# Mutations in a nanobody designed against a CopG family transcriptional regulator

The nanobody covers a largely helical surface of a bacterial CopG family transcriptional regulator, where leucines and other nonpolar residues lie among charged and polar side chains. Every structure described here, and every gain, loss or lack of change in binding, is computed rather than measured.

Target sequence: MTTSVNTTKVYDEIIEFIAAGTTPQSVIDFKLSDAAKDRLEDLVYRAKTEGLTGSDQRELDHFLTLEHIMLLAKVKARQYISAE

Starting nanobody: EVQLVESGGGLVQPGGSLTLSCAASGFTFRLFYVAWYRQAPGKKRELVAGISARGATFYMDSVKGRFTISRDNAKNSVYLQMNSLRAEDTAVYYCARGLVFGLDEDDYDHWGQGTLVTVSS

Co-folded model of the target and the binder:
């Protein structure tokens, strides 16, 4: 009857974290949940074994970009705490 | 099978330089964070530097300005250029991979066997 739409993405927790507001300490401490890590591992496994389709490839690319940004934010957040 | 193999360690005088290499195989290297850790005798392993899949770098304060991490995805390799070496840099150096960057050892799921760096006069 209804279509089953998977709207959960491996990066959703990062987006929700940013949207809820942050502090330097919260940025430093942020980690993906085990469920999100498991989903990411599945996506990477399928990339190796099956190749990725367009939507899966886009999801992985978005995640890698957001993790890159989060790493840079963690570095900057540590500087803010050190400067205090 | 996932493998990480470090090389390039050795004996060097204070102020000297070394380049460590970490050769990876058995996984899609370009998708993984890689970090260098080190362990001095009698101490816990500590993070030294890390590099994201897309090339963002992180350094602990003790090595910032002296060490440079880099990666070559075509060669499935990560490098640590160590300059201005000091006695306190003496340790076994390990590379490790993870899917997400983290500051804790638990964030990395595969480790190499290590390469020894000795800094002494």
């Amino acid at each position: 009857m209804t279509t089953s739409v998977n709207t959960t993405k491996v990066y959703d927790e990062i987006i929700e974290f940013i949207a809820a507001g942050t502090t330097p300490q919260s940025v430093i401490d942020f980690k993906l949940s085990d469920a999100a890590k498991d989903r990411l591992e599945d996506l990477v496994y399928r990339a190796k074994t099956e190749g990725l389709t367009g939507s899966d490839q886009r999801e992985l690319d978005h995640f890698l970009t957001l993790e890159h940004i989060m790493l840079l934010a963690k570095v900057k957040a540590r500087q803010y705490i050190s400067a205090e | 099978e996932v493998q990480l193999v470090e090389s390039g360690g050795g004996l060097v005088q204070p102020g000297g330089s070394l380049t460590l290499s970490c050769a990876a195989s058995g996984f899609t290297f370009r998708l993984f964070y890689v970090a260098w850790y080190r362990q001095a005798p009698g101490k816990k392993r500590e993070l030294v530097a890390g590099i994201s899949a897309r090339g963002a770098t992180f350094y602990m304060d003790s090595v910032k300005g002296r060490f440079t991490i880099s990666r070559d995805n075509a060669k499935n390799s990560v490098y640590l250029q160590m300059n201005s070496l000091r006695a306190e840099d003496t340790a076994v150096y390990y590379c490790a991979r993870g899917l997400v960057f983290g500051l804790d050892e638990d964030d990395y799921d595969h480790w190499g066997q290590g390469t020894l760096v000795t800094v002494s006069s």

Residues are numbered sequentially along each chain, not by an antibody scheme. The nanobody uses all three of its binding loops, CDR1 to CDR3. Initially, Leu31 and Phe32 of CDR1 meet target Val44, while Arg54, Ala56 and Phe58 of CDR2 follow the helical stretch from target Asp61 to Arg78. CDR3 contributes the nonpolar run of Leu99, Val100 and Phe101, and its Asp104 and Asp107 pair with target lysines. Each design is made from, and compared with, the current lead, which at first is the starting nanobody.

## L103E

With L103E in CDR3, the modelled interface improves. Leu103 only grazes target Arg78, whereas glutamate forms a salt bridge with it, so a complementary charge appears to suit this spot better than a hydrocarbon. This design becomes the current lead.

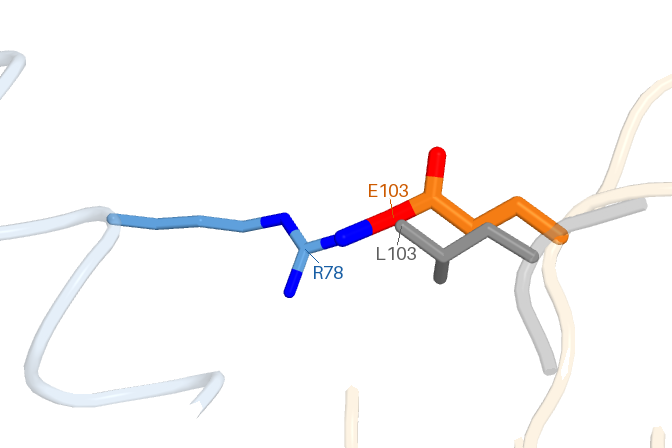
L103E beside target Arg78, with the old side chain in gray, the new one in orange and the target in blue. Each close-up shows one of several predicted models, with close polar atoms joined by dashes; the text follows the consensus of the predictions, so the two can differ.

## T28I/D104E

The T28I/D104E design outperforms the current lead in silico, and both mutations are carried forward. In CDR1, Thr28 scarcely reaches target Lys48, but the larger, nonpolar isoleucine rests against both Ala47 and Lys48. In CDR3, Glu104 gives up the aspartate's salt bridge to target Lys31. Binder Ser52 also gains a hydrogen bond to target His68. The added packing is a plausible cause, although neither mutation is tested alone.

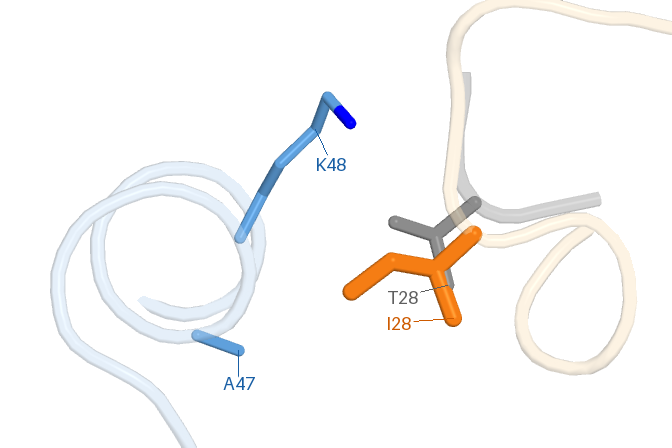
T28I with target Ala47 and Lys48.

## R54L

R54L in CDR2 is predicted to be harmless but brings no gain, so it is not kept. Arg54 forms a salt bridge with target Asp61, hydrogen-bonds to Thr65 and lies against Leu64 and His68. Leucine loses the polar bonds yet still touches Leu64, Thr65 and His68, which may compensate.

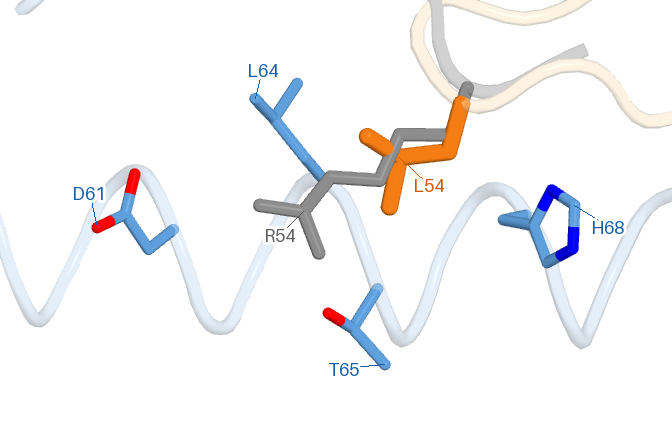
R54L among target Asp61, Leu64, Thr65 and His68.

## F27Y

Predicted binding is weaker with F27Y in CDR1. Phe27 makes only a glancing contact with target Lys48, and tyrosine makes no lasting one, although the backbone of binder Gly26 gains a hydrogen bond to that lysine. These contacts do not explain the decline.

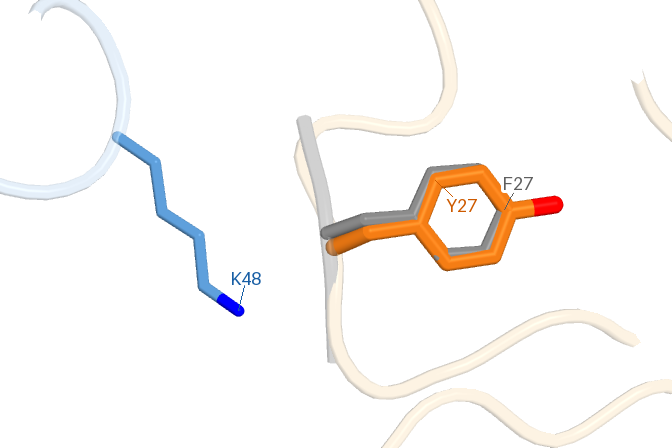
F27Y near target Lys48.

## F101L

The modelled interface deteriorates sharply with F101L in CDR3. Phe101 lies against target Leu71 and Lys74, and its backbone hydrogen-bonds to Glu67; leucine retains only the Leu71 contact. Binder Val100 also loses target Phe63 and Glu67, and binder Ser52 its bond to His68. The broad aromatic ring probably helps seat the surrounding loop.

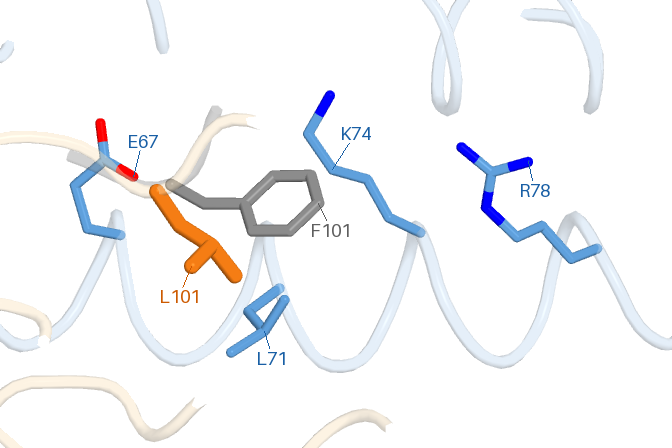
F101L with target Glu67, Leu71, Lys74 and Arg78.

## R54K/F101I

The R54K/F101I design is expected to be a much weaker binder. Lys54 keeps the positive charge but not the polar bonds to target Asp61 and Thr65. Ile101 touches target Glu67, Met70, Leu71 and Lys74, yet lacks the backbone hydrogen bond. Binder Val100 again loses Phe63 and Glu67, and binder Asp107 loses its salt bridge to Lys31. The resemblance to F101L suggests that removing the ring contributes, but the mutations cannot be separated here.

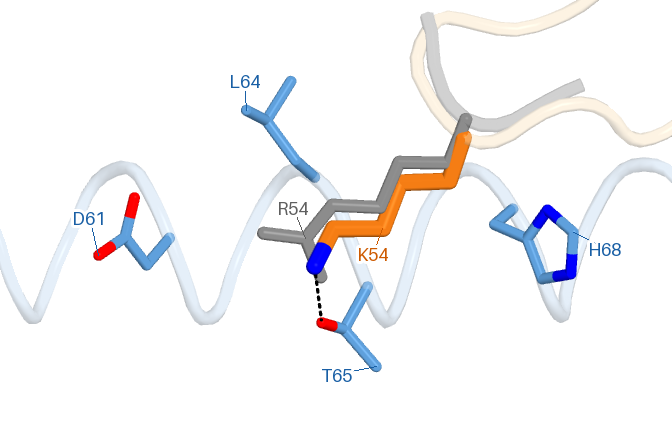
R54K with target Asp61, Leu64, Thr65 and His68.

## F27L

F27L underperforms in silico. Leu27 has no persistent contact with the target, while binder Ile28 loses target Ala47 and binder Leu31 loses Val44. Since tyrosine is also unfavorable, phenylalanine may have the particular shape that holds CDR1 in position for its neighbors.

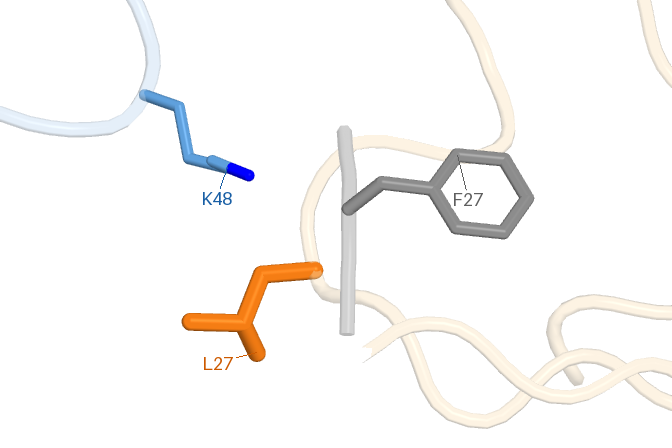
F27L near target Lys48.

## R54N/E103D

Together, R54N/E103D are predicted to be very harmful. Asn54 hydrogen-bonds to the backbone of target Leu64 and touches His68, but no longer engages Asp61 or Thr65. Asp103 pairs with target Lys31 instead of Arg78, and binder Glu104 joins it there. Binder Ser52 and Ala56 both lose target His68. Shortening both side chains may shift the loops, though the share of each is unknown.

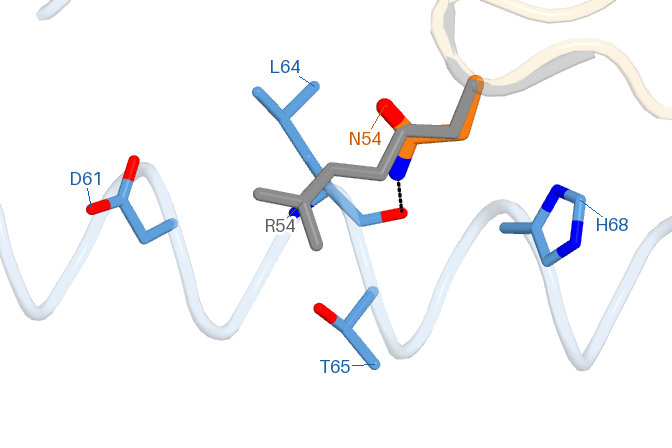
R54N with target Asp61, Leu64, Thr65 and His68.

## S52V

Predicted binding is stronger with S52V in CDR2, and this design becomes the current lead. Valine trades the serine's hydrogen bond to target His68 for packing against Glu67, His68 and Leu71. The backbone of binder Arg54 now bonds to His68, and binder Phe58 reaches Leu71. Filling this partly nonpolar site apparently outweighs the losses: binder Tyr33 leaves Leu71, and Val100 and Phe101 release target Glu67.

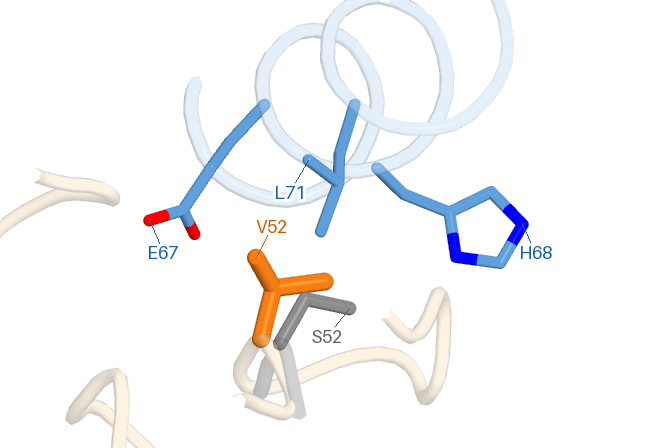
S52V with target Glu67, His68 and Leu71.

## V52R

V52R underperforms the current lead by a wide margin in silico. The nanobody can no longer be placed reliably on the target, so its new contacts are unknown. A long, charged arginine probably cannot fit where valine nestles against target Glu67, His68 and Leu71.

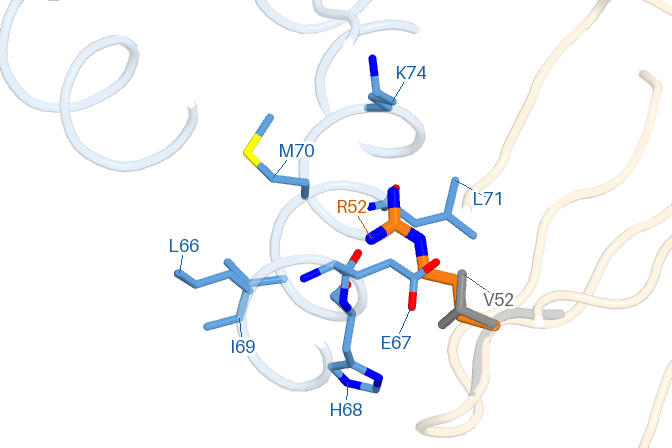
V52R laid onto the earlier design's pose, with target residues including Glu67, His68 and Leu71.

## D107P

D107P in CDR3 is expected to give a far weaker binder. Asp107 only brushes target Lys31 and Lys37 in the current lead, yet the proline design yields no trustworthy model of the complex. Proline restricts the backbone and lacks an amide hydrogen, so it may distort the loop.

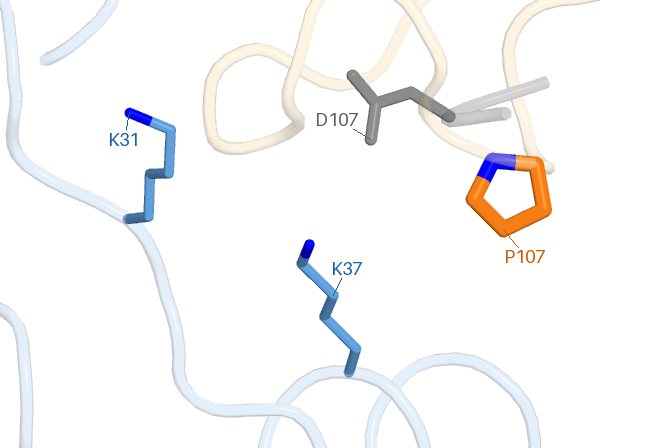
D107P with target Lys31 and Lys37.

## R54L alongside Val52

With Val52 now present, R54L leaves predicted binding about the same and is not adopted. Leucine again replaces the polar side-chain bonds with packing along target Leu64, Thr65 and His68. Its backbone keeps the hydrogen bond to His68, and binder Phe101 regains its own to Glu67. The salt bridge to target Asp61 thus seems dispensable when leucine fills the site.

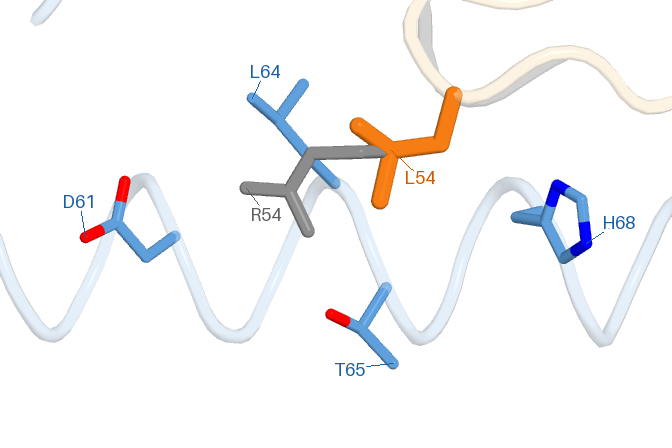
R54L beside target Asp61, Leu64, Thr65 and His68.

## I28Y

The I28Y design matches the current lead in silico without replacing it. Tyrosine covers target Ala47 and Lys48 as isoleucine does, and the backbone of binder Gly26 gains a hydrogen bond to Lys48. The larger ring offers no evident advantage.

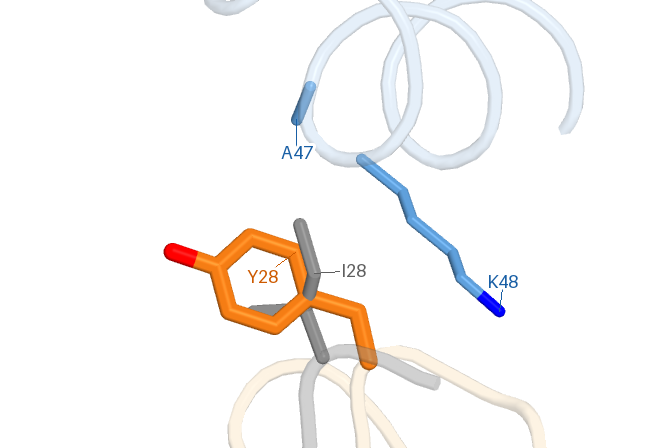
I28Y with target Ala47 and Lys48.

## L99N/E103Q

With L99N/E103Q in CDR3, the modelled interface deteriorates. Leu99 spans target Leu40, Glu41 and Val44, whereas the polar asparagine keeps only Leu40. Uncharged Gln103 cannot form the salt bridge and makes only marginal contact with target Arg78. Either loss, or both, could account for the result.

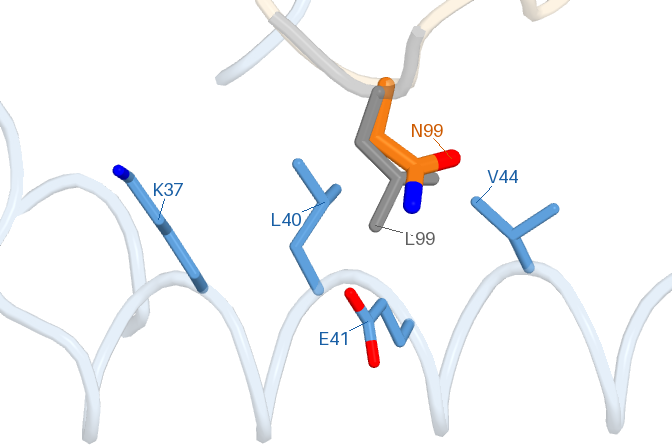
L99N with target Lys37, Leu40, Glu41 and Val44.

## V52T/F58Y

The CDR2 pair V52T/F58Y is predicted to be harmful. Thr52 hydrogen-bonds to target His68 and stays against Leu71 but leaves Glu67, while Tyr58 keeps Leu71 and loses Arg78. The backbone bond from binder Arg54 to His68 disappears, although binder Val100 and Phe101 recover Glu67. This design alone cannot show which mutation matters.

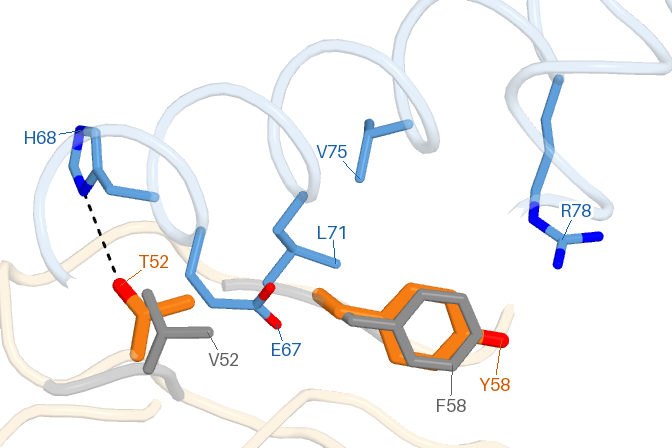
V52T/F58Y with target Glu67, His68, Leu71, Val75 and Arg78.

## F58Y

By itself, F58Y is predicted to be harmless, and the current lead stays as it is. The ring again keeps target Leu71 and loses Arg78. This points to V52T, alone or in combination, as the source of the preceding decline. Threonine resembles valine in shape, so position 52 seems to favor a methyl group over a hydroxyl.

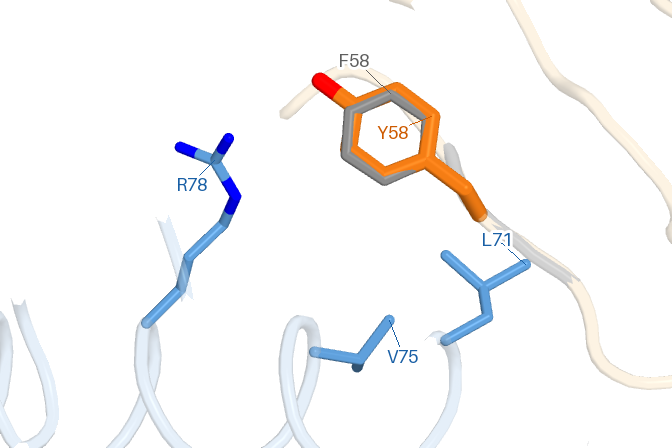
F58Y with target Leu71, Val75 and Arg78.

## D107E

Predicted binding is essentially unchanged by D107E, which is not kept. The longer glutamate turns faint contacts with target Lys31 and Lys37 into a salt bridge with Lys31. Such a pair may gain little over the interactions both charges already have with water.

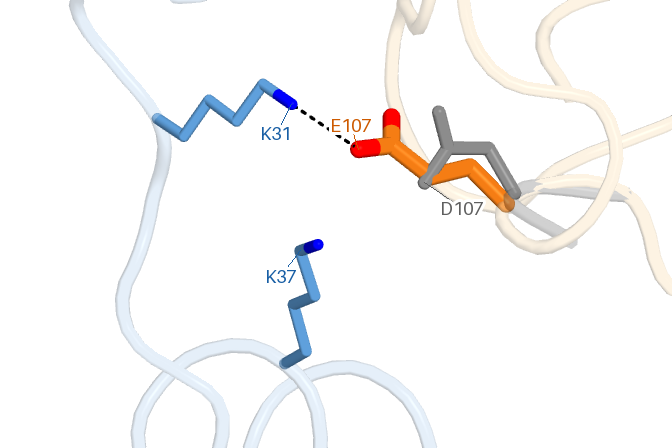
D107E with target Lys31 and Lys37.

## I28V

I28V is neutral in silico, and isoleucine remains. The smaller valine holds target Lys48 but loses Ala47, suggesting that the alanine contact is not essential.

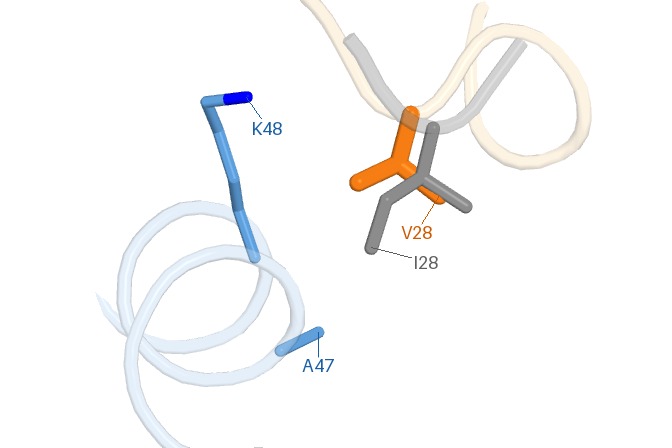
I28V with target Ala47 and Lys48.

## R54H/L99N

Predicted binding is much weaker with R54H/L99N, and no dependable arrangement of the complex emerges. Histidine lacks the arginine's reach toward target Asp61, and asparagine is a poor match for target Leu40 and Val44. Disturbing both sites may unseat the nanobody, but there are no contacts to confirm this.

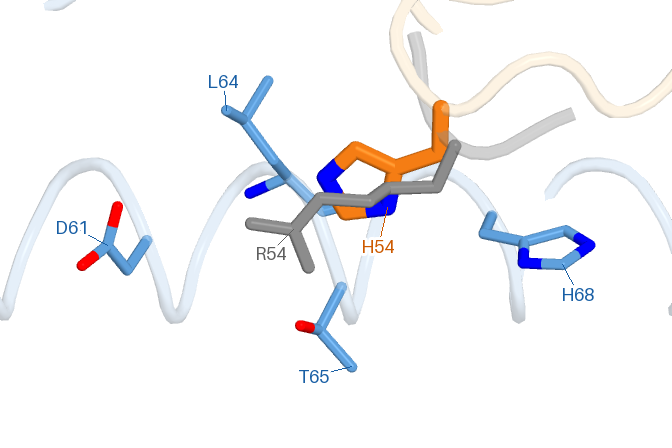
R54H with target Asp61, Leu64, Thr65 and His68.

## L103E/T28I/D104E/S52V

The best design overall carries L103E/T28I/D104E/S52V. It far outperforms the starting nanobody in silico, and its interface is modelled with confidence.

Final nanobody: EVQLVESGGGLVQPGGSLTLSCAASGFIFRLFYVAWYRQAPGKKRELVAGIVARGATFYMDSVKGRFTISRDNAKNSVYLQMNSLRAEDTAVYYCARGLVFGEEEDDYDHWGQGTLVTVSS

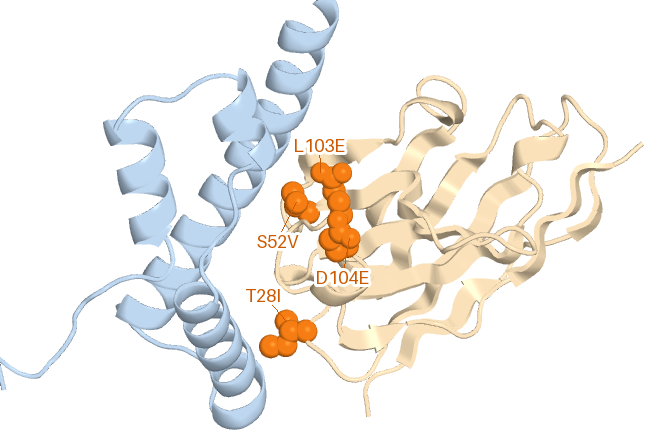
The whole final complex, with the target in pale blue, the nanobody in pale orange and side chains that differ from the start as orange spheres.

## What the predictions favor against this target

The predictions favor nonpolar packing around target His68 and Leu71, supplied by binder Val52, Ala56, Phe58 and Phe101. Position 52 does best with a compact hydrophobic side chain and position 101 with its aromatic ring, while position 58 accepts phenylalanine or tyrosine. Glutamate at binder position 103 is favored opposite target Arg78. Binder Leu99 appears worth keeping against target Leu40 and Val44, although it is only ever changed alongside another residue.

Other binder positions allow some choice: isoleucine, valine or tyrosine at 28, arginine or leucine at 54, and either acid at 107. An additional salt bridge or hydrogen bond does not always strengthen predicted binding.

The models argue against arginine or a small polar residue at 52, an aliphatic residue at 101, proline at 107, and tyrosine or leucine in place of Phe27, despite its minimal contact with the target. Lysine, asparagine or histidine at 54, asparagine at 99, and aspartate or glutamine at 103 appear only in unfavorable double mutants, so they warrant caution although their individual costs are unknown.